Biochemist: The target is a methyltransferase from Nocardiopsis.

Target sequence: MSTDPALFTRMYERSPDPWDFRDRWYERRKRGLTLAALPEERYGSAFEAGCSIGLLTRGLAARCSRILSMDSAPGAVAQARRELSGLDHVRVVRGRVPEDWPEGTFDLVVLSEVLYYFDNTELRGVLDRTLSSSAPGATVIAVHWRHEAAEHVRTGDDVHRILDGTPWLSRTCRHIEDGFLLEAFTVGHLGTARGEAP

Starting binder sequence: VSFDDDVADWRELMEEAREIRRQLRRGELSPENRRLGALAVRMLLEEMRSVRKTLEWFRNLGQSNEAKEAAYEEVSAQIEEGEAILRELT

Folding the sequences together gives this model.
């Protein structure tokens, strides 16, 4: 029989970091590499699909005039909202891509640890929304765990193979490690009349 | 982007906050649970205020709609009630 208020228990459960994302060297290093791979010092408007508890978001916020960040996990979103509460140019929303893809145009799209959850139809939807919402010359950055996991539809390697074969994405950076793949791209809305990669 | 799931979650959480207030008013809330209750209400208010700002952000971009405005009204009322509860707990 619990003597704690039910509200306290429920709010405590909305602040999980079960994988120790904040402190683990692997996670801190991956965030650092992701930020370093961005080719522009400043971005105007960014969309981040899959922000988790908002730790990468905090780093992105320093490089963006505005950033809208999304995650489908309610506890992660609750914690990200608290993590980022002092930053007026950062907004965190609950949603699932591609269905909840925001309106507007972005010059940075961040696809961090999200694409291996999607079947072919959903992944095509995400890529279509990425293209249609990207400003000319926008940066797309993708970072994914490489190994199999029970909850993943495909591996990070398969995700990045698909990205590498996408004709409107011109790769500007590729970083490969045992644990994860990281790639940055420039979006090309022109010059693909024959379906060739830029 | 929809806020319906957020609002639904907060309806449930606000009912728990109202129960804390009822226990306080009945003299059934220990000093420790009064402290934990206040902490929890503060955390809930932070989440709700973040979303209210986000709804304003969408409004300022011309991206609001009837559902978002309804969410704004409900969140605003929940924030006022949460603040009143917190004042009683502290």
């Amino acid at each position: 029989m619990s003597t704690d208020p039910a509200l306290f228990t429920r709010m405590y459960e909305r602040s999980p970091d079960p994988w120790d994302f904040r402190d683990r060297w692997y996670e801190r290093r991956k965030r650092g590499l992701t930020l370093a791979a961005l080719p522009e010092e400043r971005y105007g408007s960014a969309f981040e699909a899959g922000c988790s508890i908002g730790l990468l978001t905090r780093g992105l916020a320093a490089r963006c005039s505005r950033i809208l960040s999304m995650d489908s996990a309610p506890g992660a979103v609750a914690q990200a909202r608290r993590e980022l509460s002092g930053l007026d140019h950062v907004r965190v929303v609950r949603g699932r891509v591609p269905e909840d893809w925001p309106e507007g145009t972005f010059d940075l799209v961040v696809l961090s640890e999200v694409l291996y959850y999607f079947d072919n139809t959903e992944l095509r939807g995400v890529l279509d929304r990425t293209l249609s919402s990207s400003a000319p010359g926008a940066t797309v950055i993708a970072v994914h765990w490489r190994h199999e996991a029970a909850e993943h539809v495909r591996t990070g390697d398969d995700v990045h193979r698909i990205l590498d074969g996408t004709p409107w994405l011109s790769r500007t950076c590729r970083h490969i490690e045992d644990g994860f793949l990281l790639e940055a791209f420039t979006v090309g809305h022109l010059g693909t009349a024959r379906g060739e990669a830029p | 982007v929809s806020f319906d799931d957020d609002v639904a979650d907060w309806r449930e959480l606000m009912e728990e906050a109202r129960e804390i207030r009822r226990q306080l008013r009945r003299g059934e809330l220990s000093p420790e649970n009064r402290r934990l209750g206040a902490l929890a209400v503060r955390m809930l208010l932070e989440e709700m205020r973040s979303v209210r700002k986000t709804l304003e952000w969408f409004r300022n971009l011309g991206q609001s709609n009837e559902a978002k405005e309804a969410a704004y009204e409900e969140v605003s009322a929940q924030i006022e009630e949460g603040e009143a509860i917190l004042r009683e707990l502290t």

Structural biologist: All structures and binding effects here are computed estimates, with none tested by experiment.

Biochemist: The first step is p.Asp5Glu, in the binder's first helix, where Asp5 only grazes target Arg94. What happens?

Structural biologist: Predicted affinity holds steady, so the incumbent stays. The longer Glu5 forms a salt bridge with Arg94, which apparently adds little.

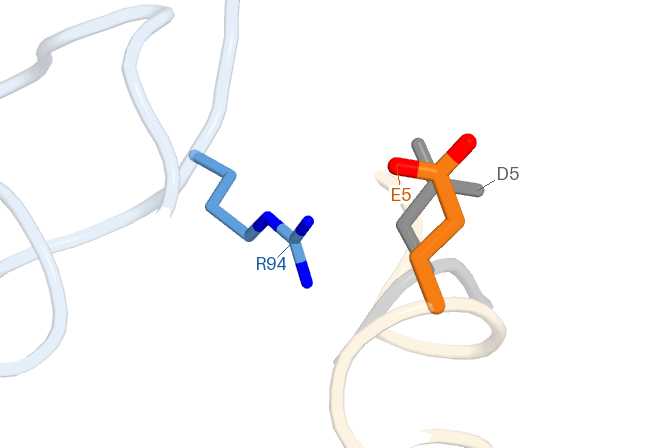
The p.Asp5Glu change beside target Arg94, with the old side chain gray, the new one orange and target residues blue. Here and below, any dashes link polar atoms that lie close in one sampled model; the text goes by what most predictions agree on, which may be fewer bonds.

Biochemist: What about p.Asp9Glu? Binder Asp9 already pairs with target Arg94.

Structural biologist: There is no predicted difference, and Asp9 stays. Glu9 bridges both Arg14 and Arg94 of the target, while binder Leu13 loses target Met11. Either acid seems to suit these arginines.

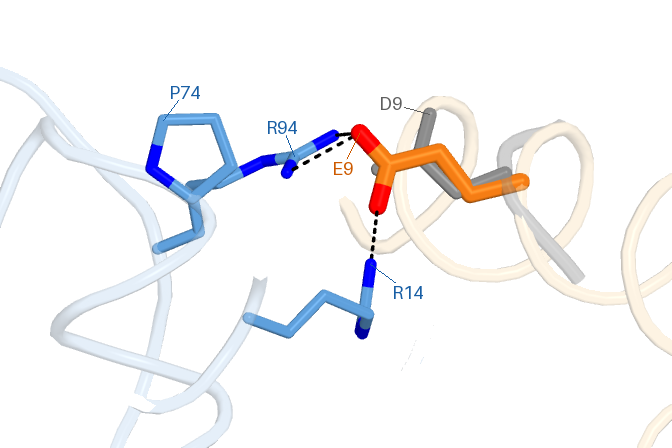
The p.Asp9Glu change with target Arg14, Pro74 and Arg94.

Biochemist: In the second helix, Asn33 hydrogen-bonds to the backbone of target Thr3 and rests on Pro5. How does p.Asn33Glu fare?

Structural biologist: It gives a predicted gain and becomes the incumbent. Glu33 keeps Pro5 but drops the hydrogen bond, and binder Lys53 now leans on target Arg91. These contacts don't readily explain the gain.

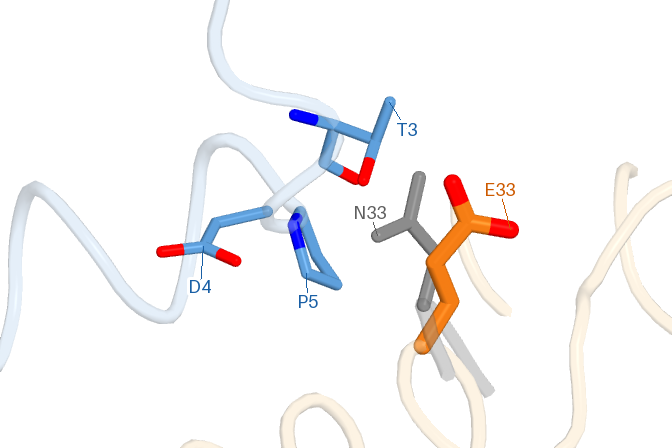
The p.Asn33Glu change with target Thr3, Asp4 and Pro5.

Biochemist: And p.Glu16Arg? The glutamate touches target Leu7 and pairs with Arg10.

Structural biologist: Predicted binding is much the same, so Glu16 remains. The binder shifts, Arg16 meets target Phe8, and binder Glu47 picks up a salt bridge with target Arg81. New contacts may offset those lost.

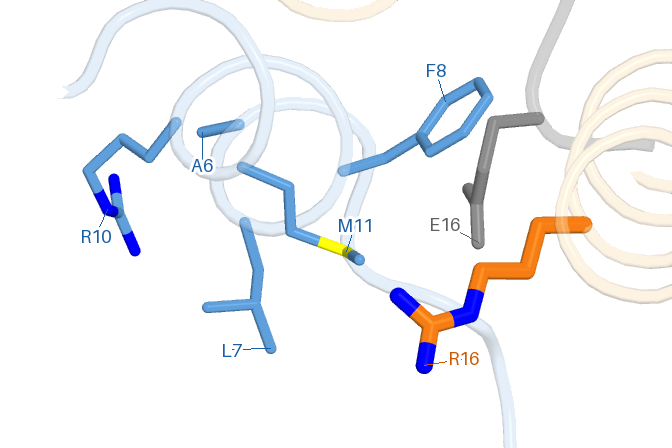
The p.Glu16Arg change with target Ala6, Leu7, Phe8, Arg10 and Met11.

Biochemist: Take p.Val1Trp with p.Glu47Trp. Val1, at the binder's tip, sits on target Val93; Glu47 contacts target Ala78 and forms salt bridges with Arg14 and Arg82.

Structural biologist: The predicted loss is large, and the pair is dropped. The binder has no reliable placement, so new contacts can't be read. Losing the acid or adding bulk at either site could be responsible.

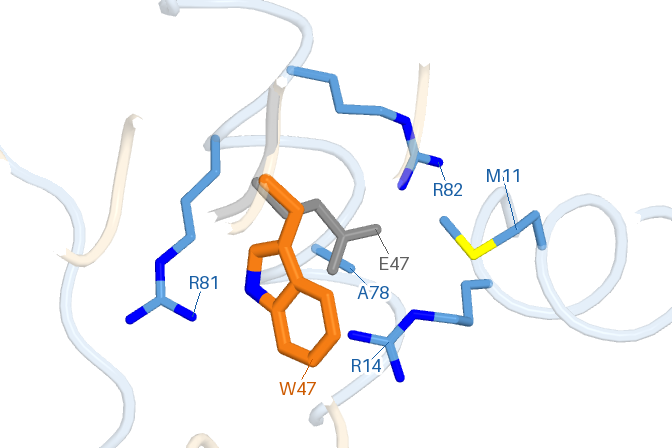
The p.Glu47Trp change, overlaid on the earlier design's pose, with target Met11, Arg14, Ala78, Arg81 and Arg82.

Biochemist: Binder Leu39 lies against target Phe8. What does p.Leu39Gln do?

Structural biologist: Predicted affinity hardly moves, and the incumbent stands. Gln39 still touches Phe8, suggesting that this contact doesn't require a fully hydrophobic side chain.

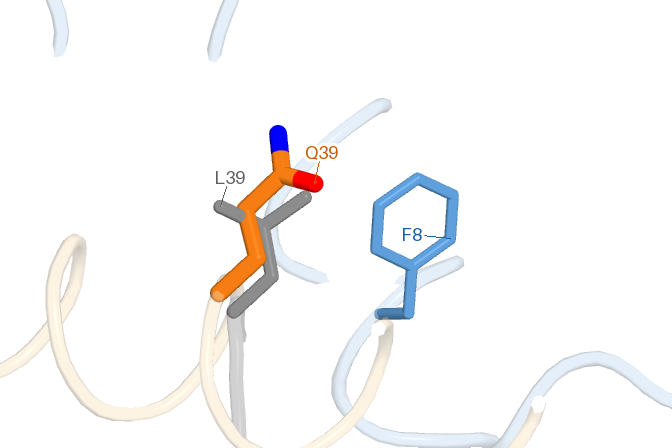
The p.Leu39Gln change with target Phe8.

Biochemist: What of p.Gly37Ala with p.Ala40Glu? Gly37 brushes target Pro5, and Ala40 nestles against target Leu7, Phe8 and Met11.

Structural biologist: This design is predicted to bind better and takes over. Ala37 reaches Phe8, Glu40 retains Leu7 and Met11, and binder Glu33 hydrogen-bonds to target Thr3. Alanine may steady the helix while glutamate's methylenes supply packing, but neither change can be credited alone.

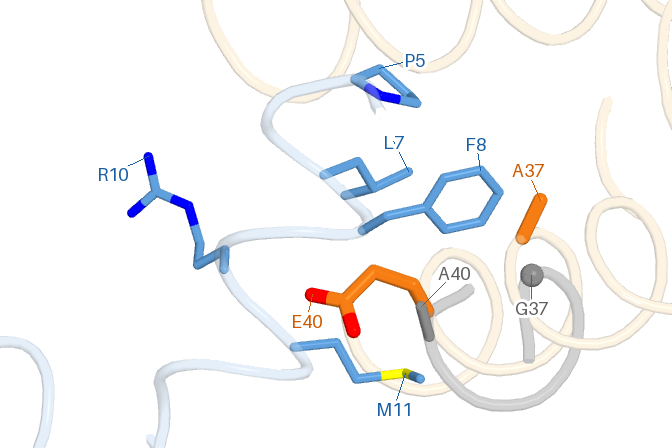
The p.Ala40Glu and p.Gly37Ala changes with target Pro5, Leu7, Phe8, Arg10 and Met11.

Biochemist: Next is p.Glu19Asp with p.Glu47Ala. Glu19 has no lasting target contact; Glu47 now lies on target Ala78 and Arg81, pairing with the arginine.

Structural biologist: Predicted affinity decreases sharply, so both are discarded. Neither new residue engages the target. The missing salt bridge and packing at 47 are the likelier cause, though aspartate could also weaken the first helix.

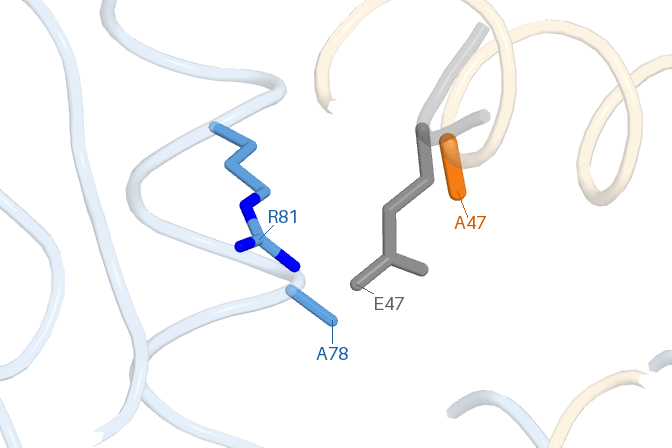
The p.Glu47Ala change with target Ala78 and Arg81.

Biochemist: How about p.Glu47Gln with p.Phe58Leu? Glu47 has those same partners, and Phe58 rests on Leu68 in a target strand.

Structural biologist: That brings a large predicted loss, and the incumbent stays. Gln47 keeps the packing without the salt bridge, while Leu58 loses touch with the target. The charge, the ring or both may matter.

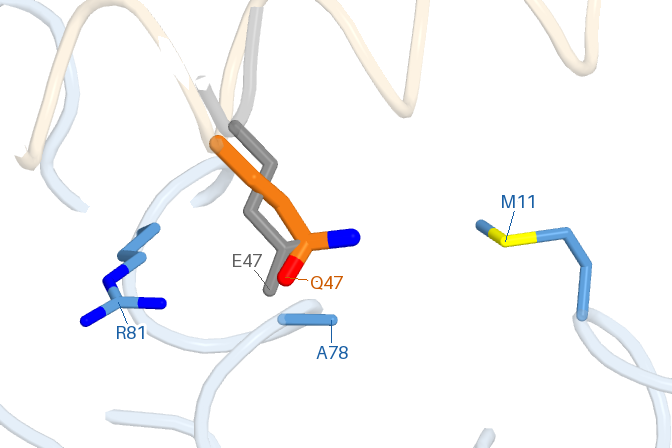
The p.Glu47Gln change with target Met11, Ala78 and Arg81.

Biochemist: Consider p.Asp5Ser with p.Leu36Tyr. Asp5 skims target Arg94, and Leu36 contacts target Phe8 and Met11.

Structural biologist: The variant is predicted to bind far worse and is set aside. Ser5 stays marginal, Tyr36 keeps only Met11, and the binder shifts. The ring may fit poorly here, although the lost charge at 5 could contribute.

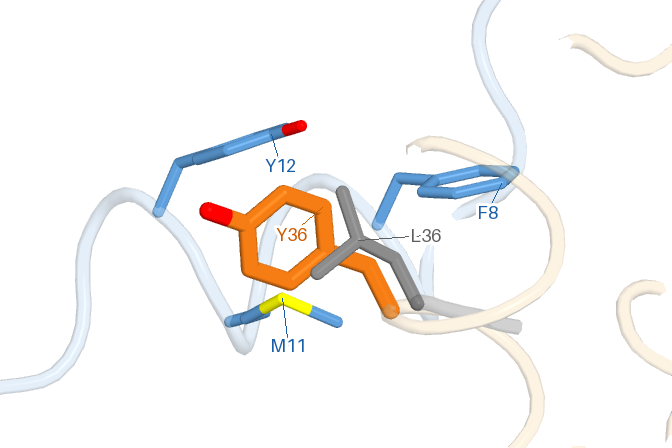
The p.Leu36Tyr change with target Phe8, Met11 and Tyr12.

Biochemist: And p.Leu36Glu with p.Val41Leu? Leu36 again starts on target Phe8 and Met11, while Val41 scarcely reaches target Leu7.

Structural biologist: Predicted affinity increases, making this the incumbent. Glu36 has no stable contact and Leu41 only grazes Phe8, but binder Glu40 trades Leu7 for Phe8, and binder Leu13 regains Met11. Neighbors may settle more comfortably, and leucine favors helices more than valine does, but the cause is unresolved.

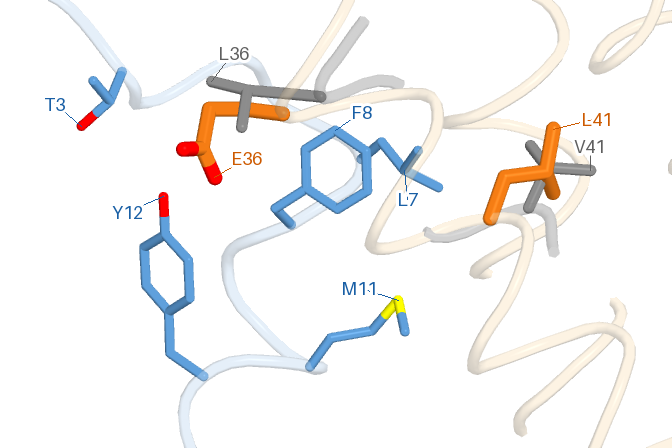
The p.Leu36Glu and p.Val41Leu changes with target Thr3, Leu7, Phe8, Met11 and Tyr12.

Biochemist: Binder Ser50 touches target Arg81 and has a backbone hydrogen bond with Arg91. What follows from p.Ser50Gln?

Structural biologist: The prediction is level, so Ser50 stays. Gln50 exchanges Arg81 for target Ser85 and adds another hydrogen bond to Arg91, apparently an even trade.

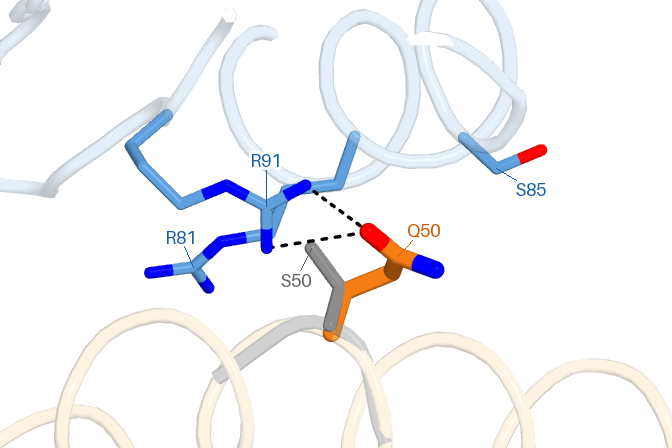
The p.Ser50Gln change with target Arg81, Ser85 and Arg91.

Biochemist: Now p.Asp5Glu with p.Asp9Tyr. Asp5 is barely in reach of target Arg94, while Asp9 pairs with target Arg10 and Arg94.

Structural biologist: A steep predicted loss rules the pair out. Glu5 bridges to Arg94, but Tyr9 offers just a hydrogen bond to target Arg14. Since p.Asp5Glu alone is neutral in the starting design, replacing the acid at 9 with a ring is the probable cause.

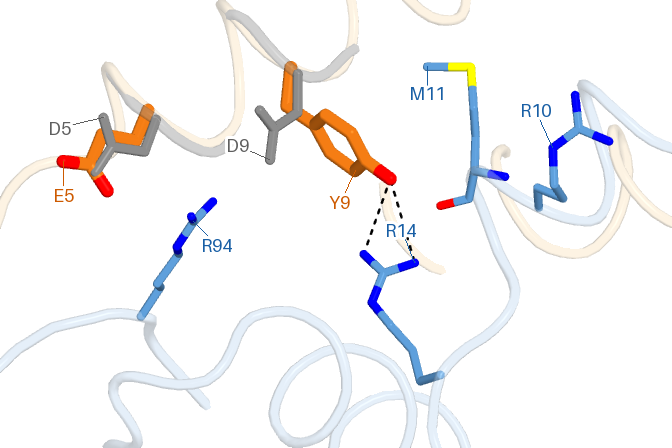
The p.Asp9Tyr and p.Asp5Glu changes with target Arg10, Met11, Arg14 and Arg94.

Biochemist: What about p.Val1Ala with p.Glu32Gln? Val1 touches target Val93 and Pro102, and Glu32 has no regular partner on the target.

Structural biologist: Predicted affinity decreases, and neither is kept. Ala1 holds Val93 but loses Pro102, while Gln32 stays unengaged. Reduced packing may be responsible, despite a new backbone hydrogen bond between binder Ser2 and target Arg94, though the lost charge could also count.

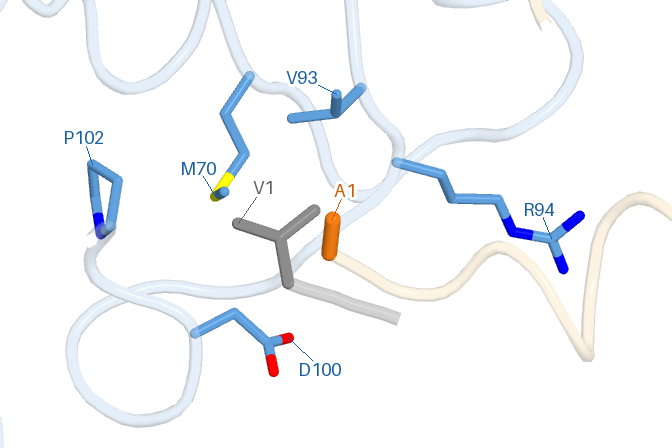
The p.Val1Ala change with target Met70, Val93, Arg94, Asp100 and Pro102.

Biochemist: And p.Ala37Lys with p.Leu44Val? Ala37 now lightly touches target Leu7 and Phe8, and Leu44 sits on target Met11.

Structural biologist: Predicted binding is essentially unchanged, so the incumbent remains. Lys37 brushes target Pro5, and Val44 meets target Phe8 and Tyr12, while binder Glu12 loses its salt bridge with target Arg10. The rearrangements seem to balance.

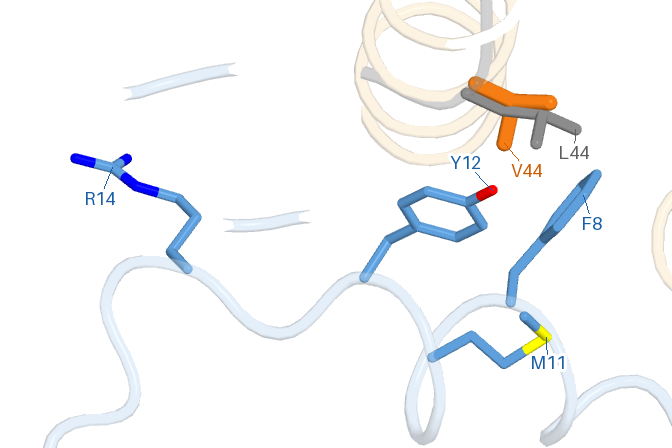
The p.Leu44Val change with target Phe8, Met11, Tyr12 and Arg14.

Biochemist: Which design comes out best?

Structural biologist: The one carrying p.Asn33Glu, p.Leu36Glu, p.Gly37Ala, p.Ala40Glu and p.Val41Leu, all in the second helix. It is predicted to bind far better than the start, with a confidently modeled interface.

Final sequence: VSFDDDVADWRELMEEAREIRRQLRRGELSPEERREAALELRMLLEEMRSVRKTLEWFRNLGQSNEAKEAAYEEVSAQIEEGEAILRELT

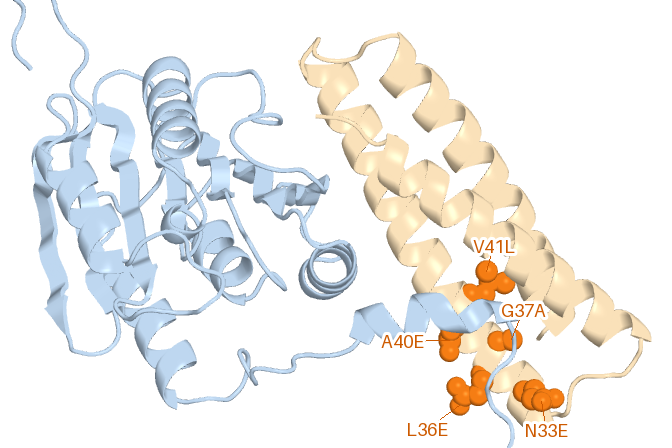
The final complex, with the target pale blue, the binder pale orange and side chains that differ from the start as orange spheres.

Biochemist: So what does this target want from a binder?

Structural biologist: The predictions favor acids facing its arginines, especially binder Glu47 at Arg81 and an acid at 9 near Arg10 and Arg94. Binder Asp6 and Glu12 join that network.

They also favor covering the target's Leu7, Phe8, Met11 and Tyr12, using binder Leu13, Ile20, Leu44 and Glu40. Along the target's strands, binder Val1, Phe3, Trp57 and Phe58 provide hydrophobic packing around Val93 and Leu68, while binder Ser50 and Thr54 hydrogen-bond to Arg91. Several of these positions are never varied, so their role rests on modeled contacts alone.

Extra polar contacts at 5 or 50 bring no predicted benefit. The predictions argue against removing the acid at 9 or 47, placing tyrosine at 36, or shrinking Val1 or Phe58, though each of those warnings comes from paired changes.